# Side-chain replacements in a minibinder for NHP2-like protein 1

The target is NHP2-like protein 1 from Andropogoneae.

Target sequence: MESVVNPKAYPLADAQLTMGILDIIQQAANYKQLKKGANEATKTLNRGISEFVVMAADTEPLEILLHLPLLAEDKNVPYVFVPSKQALGRACGVTRPVIACSVTSNEGSQLKLQIQGLKDSIEKLLI

Starting binder sequence: SKEEYRRVRKELERVSEKYIKTAEKFEENEGDEEAREKYIRIMRELLEEMERLLREIRRLRRQ

Folding the sequences together gives this model.
């Protein structure tokens, strides 16, 4: 049963959106606008500094992530699942899997327009 | 009231942090399946508490 995508991993990005998400995450890491891990993502949501949250749908057990959609919805922060924690880890610039991360706000960021475009795409999945 | 709203918000933050700590305990108990099942049950209970707190927050915002 654990070999299939958990239906609670909603919304799940398709292949094209996943590529865009992972690219932005790599750039956010380079600009120090990325917090890695479920604990750090939780803190960014509670502090109001998260632009969006990305989670890995192949996380087992998925329960360790499921508070993040609730907090994100409360804060009106877009959130999305990508299929692979290994791919997310590579995008984050680490050699280990990453099950969740948060792209953070930076007023002077060179990524501002790209982040907004991605947020718009993620929000359309929730229709 | 504003005092009640702030109290519920603080409690939500506390519960979310407890959720993370419980997930950490789950990870720390590799090989102890009974303990891991216990922590999953606790996480599910905390999710229910978070949902209740979020419903209360929505109610208080309308007042």

Every structure and outcome here is a computed prediction, with no measurement of affinity behind it.

## Trial 1: leucine 12 to alanine, serine 16 to asparagine

With these replacements in the binder's first helix, predicted affinity falls below that of the starting design, which remains the reference. Leu12 originally rests against target Leu71, while Ser16 hydrogen-bonds to target Asn46. The variant cannot be placed reliably. Alanine may leave a hydrophobic gap, or the longer asparagine may misalign the hydrogen bond.

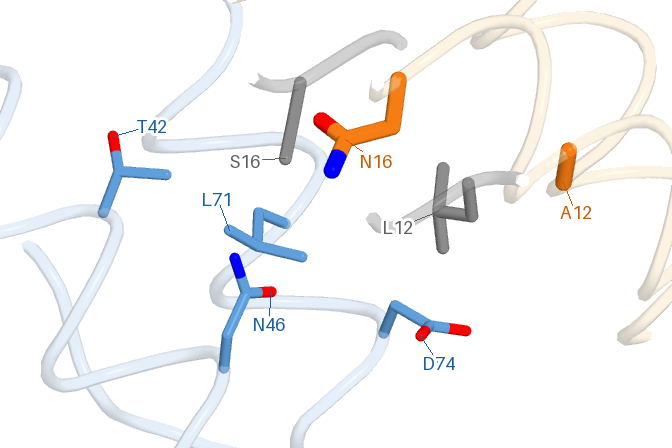
Leucine 12 to alanine and serine 16 to asparagine, with old side chains gray, new ones orange, and target Thr42, Asn46, Leu71 and Asp74 blue. Only one of the repeated predictions is pictured each time, with dashes for its possible hydrogen bonds; the text counts only contacts that most of the models share.

## Trial 2: isoleucine 40 to tyrosine, methionine 50 to asparagine

This pair, in the second helix, comes out behind in the prediction. In the reference, Ile40 meets target Pro61 and Glu63, and Met50 covers target His67 and Leu71. No dependable pose emerges for the variant, so added bulk at 40 and lost hydrophobic surface at 50 are both possible causes.

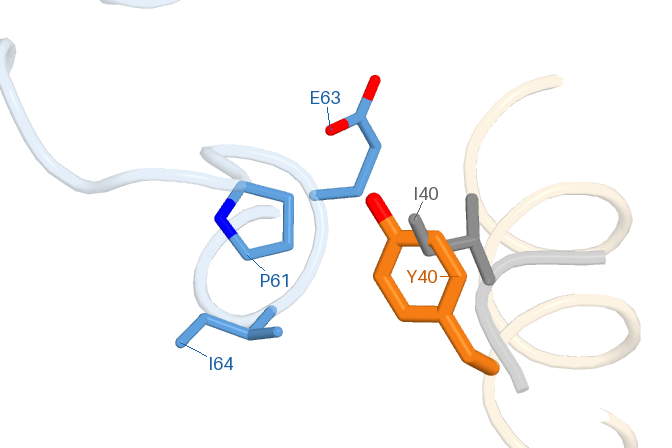
Isoleucine 40 to tyrosine, with target Pro61, Glu63 and Ile64.

## Trial 3: methionine 50 to tyrosine

The modelled interaction gets weaker, and the binder's placement becomes uncertain. Methionine can bend to fit against target His67 and Leu71, where a broad, rigid ring probably cannot.

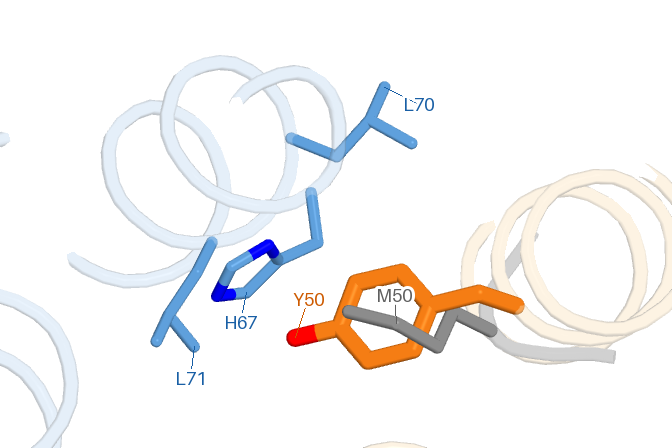
Methionine 50 to tyrosine, with target His67, Leu70 and Leu71.

## Trial 4: arginine 9 to tryptophan, leucine 54 to histidine

Predicted affinity falls. Binder Arg9 in the first helix forms a salt bridge with target Asp74, despite the like charge of target Lys75 nearby. Leu54 in the second lies against target Leu70 and Asp74. The variant has no trustworthy pose, and either the missing charge or the more polar histidine could be responsible.

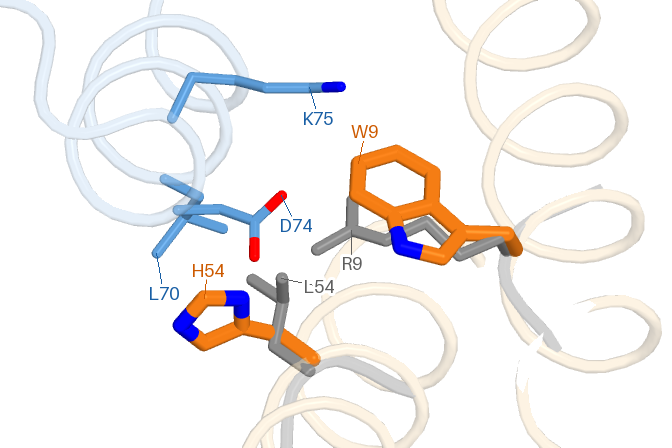
Arginine 9 to tryptophan and leucine 54 to histidine, overlaid on the earlier pose with target Leu70, Asp74 and Lys75.

## Trial 5: arginine 44 to tyrosine, leucine 47 to methionine

The prediction is essentially level, and the reference stays. In the second helix, Tyr44 exchanges arginine's salt bridge to target Glu63 for hydrogen bonds to Glu63 and Lys8. Met47 keeps leucine's contact with target Leu66 but trades His67 for Leu70, while binder Met50 loses target Leu71. Gains and losses appear to cancel.

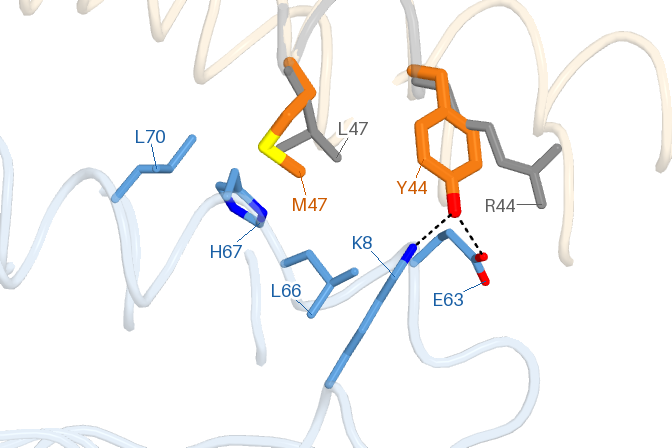
Arginine 44 to tyrosine and leucine 47 to methionine, with target Lys8, Glu63, Leu66, His67 and Leu70.

## Trial 6: leucine 12 to phenylalanine

Predicted affinity rises, and this variant becomes the reference. Like leucine, Phe12 rests on target Leu71, and its larger nonpolar face plausibly covers that residue better. Elsewhere, binder Phe26 reaches target Ile64 and binder Arg58 forms a salt bridge with target Glu73, while binder Tyr19 and Ile20 lose target Ile64 and Asn39, respectively.

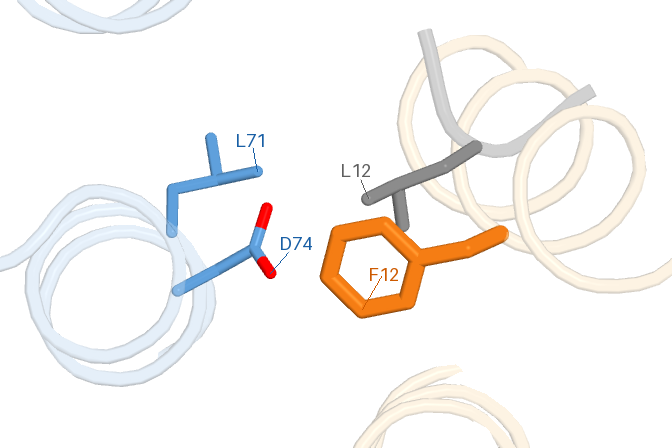
Leucine 12 to phenylalanine, with target Leu71 and Asp74.

## Trial 7: glutamate 51 to arginine, isoleucine 57 to phenylalanine

The variant comes out behind the new reference in the prediction. In the second helix, Arg51 leans on target Leu70 as glutamate did, and Phe57, like isoleucine, only grazes target Asp74. A salt bridge between binder Arg61 and that aspartate disappears, which may account for the decline.

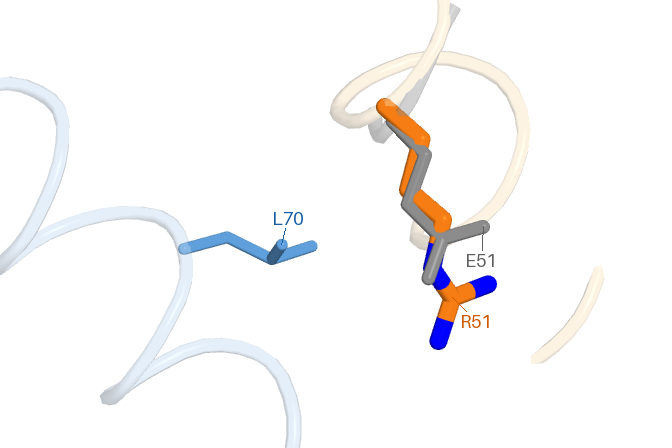
Glutamate 51 to arginine, with target Leu70.

## Trial 8: methionine 50 to tyrosine

On the Phe12 background, predicted affinity falls sharply. Met50 in this reference sits against target His67 and Leu70, whereas the tyrosine variant finds no convincing position. A poor fit for the ring is again the likely reason.

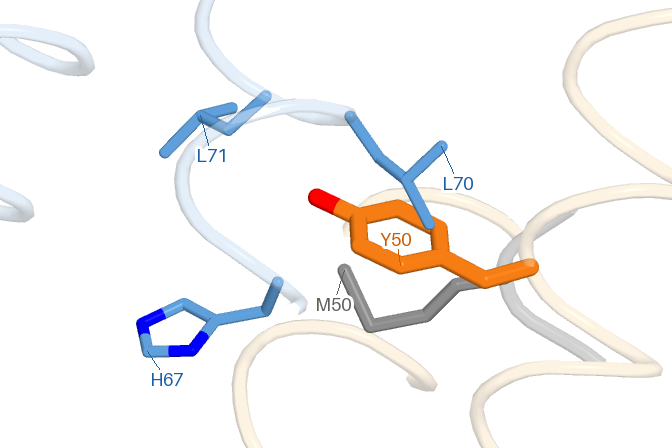
Methionine 50 to tyrosine, with target His67, Leu70 and Leu71.

## Trial 9: isoleucine 20 to threonine, arginine 44 to tyrosine

The modelled interaction weakens. In the first helix, Thr20 contacts target Asn39, whereas isoleucine met Thr42. Tyr44 offers target Glu63 a hydrogen bond in place of a salt bridge, and binder Leu47 loses target His67. Since Tyr44 was part of a neutral pair earlier, the polar threonine is a suspect, though it is not tested alone.

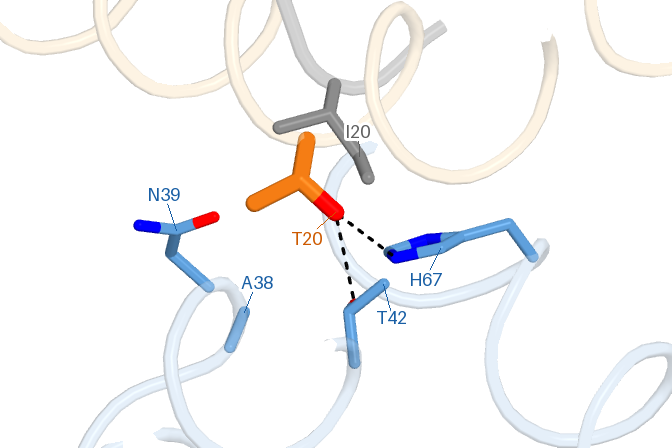
Isoleucine 20 to threonine, with target Ala38, Asn39, Thr42 and His67.

## Trial 10: arginine 9 to asparagine, methionine 43 to histidine

This design comes out far behind in the prediction, with no reliable placement. Neutral asparagine cannot reproduce the salt bridge from Arg9 to target Asp74. Histidine also puts a polar ring where Met43, in the second helix, covers the hydrophobic target Ile64. Either change could be costly.

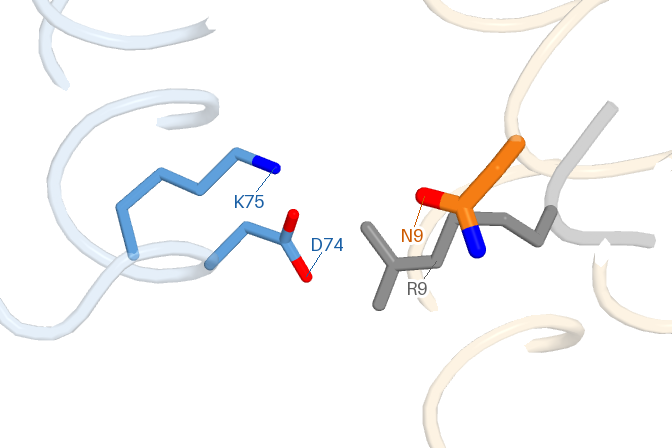
Arginine 9 to asparagine, with target Asp74 and Lys75.

## Trial 11: methionine 50 to tyrosine, leucine 54 to valine

Predicted affinity drops steeply. Binder Met50 and Leu54 normally flank target Leu70, also touching His67 and Asp74, respectively, but the variant's pose is unresolved. Tyr50 alone already causes a large decline, so little can be learned about the shorter valine.

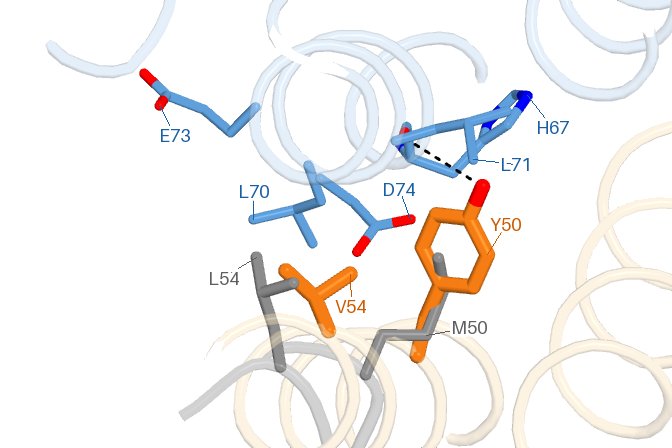
Methionine 50 to tyrosine and leucine 54 to valine, with target His67, Leu70, Leu71, Glu73 and Asp74.

## Trial 12: phenylalanine 26 to isoleucine

Predicted affinity holds about steady, and Phe26 is retained. Isoleucine at this first-helix position touches the same target residues, Pro61 and Ile64. Binder Ala23 gains contact with Ile64, while binder Leu47 loses target His67. The patch seems to accept nonpolar side chains with or without a ring.

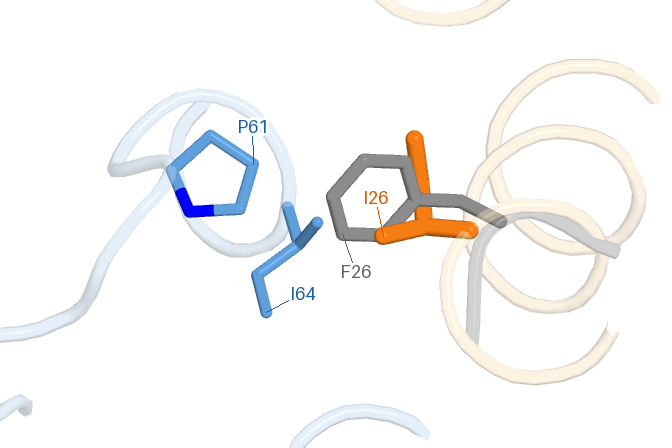
Phenylalanine 26 to isoleucine, with target Pro61 and Ile64.

## Trial 13: phenylalanine 12 to histidine, arginine 58 to serine

The modelled interaction gets weaker. His12 only brushes target Leu71, and Ser58 in the second helix gives up the salt bridge to target Glu73. The binder shifts: its Glu24 pairs with target Lys43, but its Tyr19 loses a hydrogen bond to the target's Glu63 backbone and its Phe26 leaves target Pro61. The new ion pair apparently cannot offset these losses.

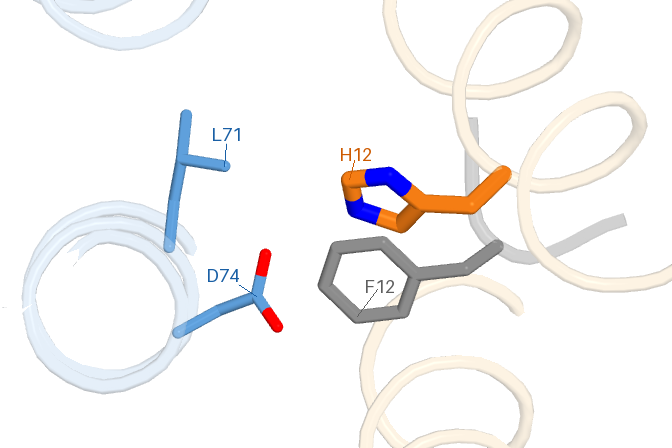
Phenylalanine 12 to histidine, with target Leu71 and Asp74.

## Trial 14: serine 16 to alanine, methionine 50 to serine

A large fall in predicted affinity follows, and the pose is in doubt. In the reference, Ser16 makes only marginal contact with target Leu71, while Met50 covers target His67 and Leu70. Losing the long nonpolar methionine is the likelier cause, although the pair is not separated.

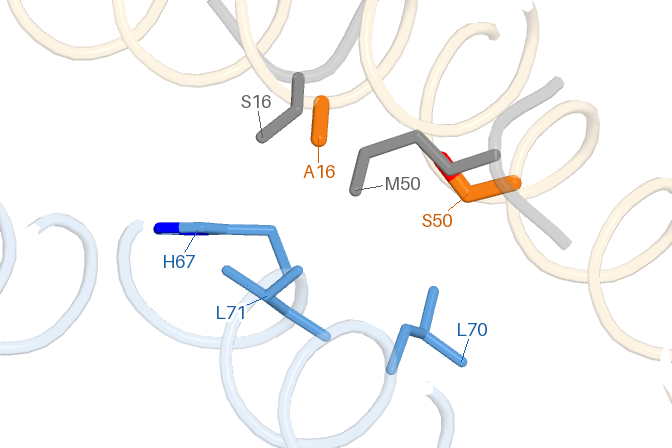
Serine 16 to alanine and methionine 50 to serine, with target His67, Leu70 and Leu71.

## Trial 15: arginine 9 to aspartate, methionine 43 to arginine

The prediction puts this variant far behind and cannot settle on a pose. Asp9 would bring a negative charge toward target Asp74, arginine's former partner, and Arg43 would place a charged group by target Ile64. Repulsion and the cost of burying a charge are both plausible explanations.

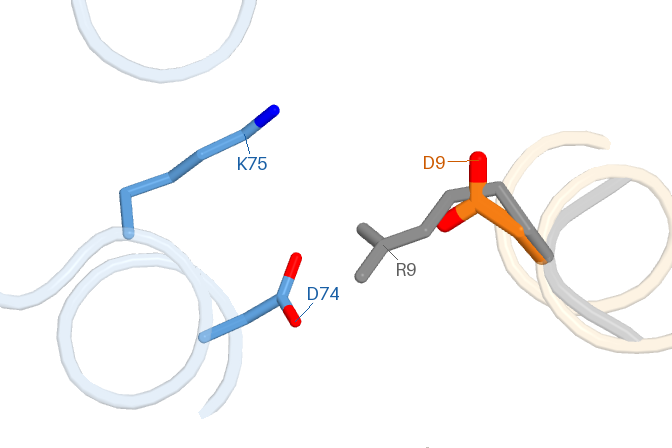
Arginine 9 to aspartate, overlaid on the earlier pose with target Asp74 and Lys75.

## Trial 16: isoleucine 20 to serine, isoleucine 40 to tyrosine

Predicted affinity falls. Ser20 leaves target Thr42, touches His67 and hydrogen-bonds to the side chain and backbone of Asn39. Tyr40 leaves target Pro61 and hydrogen-bonds to Glu63, with which binder Arg44 loses its salt bridge and packing. Binder Glu13 and Ser16 gain polar contacts with target Lys75 and Asn46, respectively, but binder Phe26 loses target Ile64. New polar bonds may repay little because these groups already bond well to water.

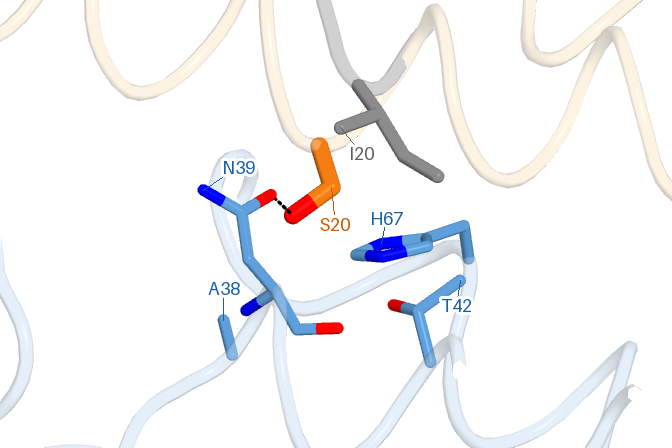
Isoleucine 20 to serine, with target Ala38, Asn39, Thr42 and His67.

## Trial 17: glutamate 24 to tryptophan, methionine 50 to histidine

This pair comes out behind in the prediction. In the first helix, Trp24 lies against target Asn39, which glutamate hardly reached. His50 keeps target Leu70 but loses His67, and binder Leu47 also moves from His67 to Leu70. Poorer coverage of the target histidine may contribute.

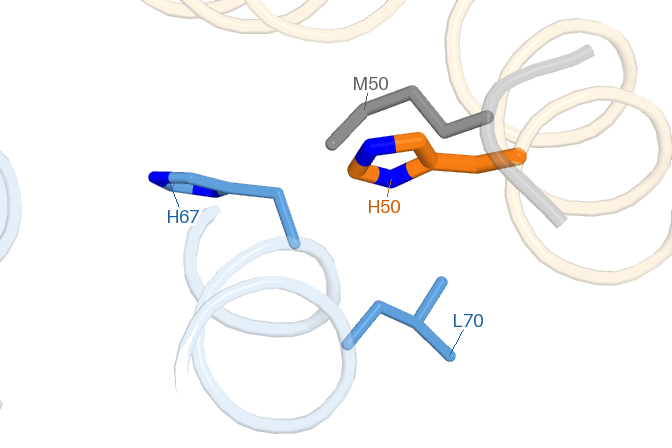
Methionine 50 to histidine, with target His67 and Leu70.

## Trial 18: isoleucine 20 to valine, glutamate 51 to arginine

The modelled interaction gets stronger, and both replacements enter the reference. Val20 preserves the contact with target Thr42, Arg51 preserves that with target Leu70, and binder Leu47 moves from target His67 to Leu70. These contacts do not explain the gain. Arginine may suit the nearby acidic Glu73 and Asp74 of the target, but it also appeared in a losing pair, so neither replacement can be credited alone.

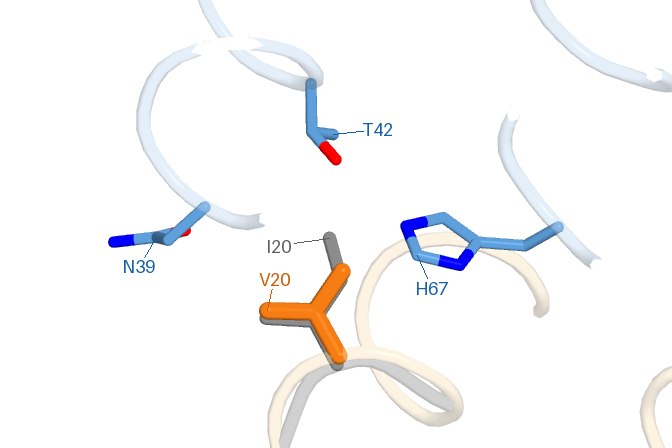
Isoleucine 20 to valine, with target Asn39, Thr42 and His67.

## Trial 19: alanine 23 to valine, phenylalanine 26 to tryptophan

Predicted affinity rises sharply, and both replacements are kept. In the first helix, Val23 fits against target Ile64, which alanine scarcely reached, and Trp26 spans target Pro61 and Ile64 with a broader ring than phenylalanine's. Binder Met43 also gains contact with target Glu63. Together, the larger side chains probably enclose this hydrophobic patch more fully.

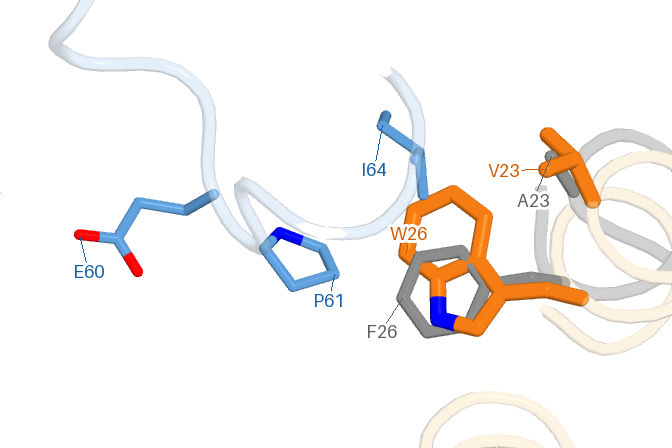
Alanine 23 to valine and phenylalanine 26 to tryptophan, with target Glu60, Pro61 and Ile64.

## What this target wants from a binder

The best design carries Phe12, Val20, Val23, Trp26 and Arg51. It comes out far ahead of the start in the prediction, and its interface is modelled with confidence.

Final binder sequence: SKEEYRRVRKEFERVSEKYVKTVEKWEENEGDEEAREKYIRIMRELLEEMRRLLREIRRLRRQ

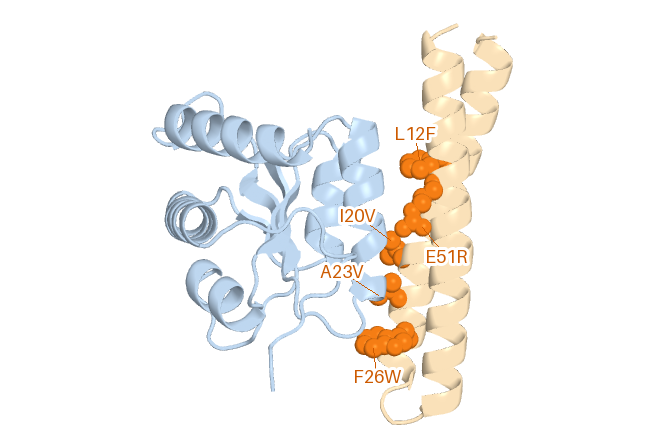
The final complex, with the target pale blue, the binder pale orange and the side chains that differ from the start as orange spheres.

The predictions favor close nonpolar cover from the target's Pro61 to its Leu71. At one end, binder Val23, Trp26, Ile40 and Met43 surround target Pro61 and Ile64. Further along, binder Leu47 meets target Leu66, the flexible Met50 covers His67 and Leu70, and Phe12 covers Leu71. Binder Tyr19 lies against target His67 and hydrogen-bonds to the backbone of Glu63.

Around this core, the favored design answers the target's acidic residues with arginines: Arg44 pairs with Glu63, Arg58 with Glu73, and Arg9 and Arg61 with Asp74. Binder Leu54 and Arg51 add packing against target Asp74 and Leu70, respectively.

The clearest thing to avoid is tyrosine at binder position 50, and every other variant lacking Met50 also has lower predicted affinity. On evidence from paired replacements only, the predictions discourage removing Arg9, shrinking position 12, and putting polar side chains at 12, 20, 40, 43 or 54. Extra bulk is favored where it is largely nonpolar and appears to have room, as at position 12 and at 23 and 26 together.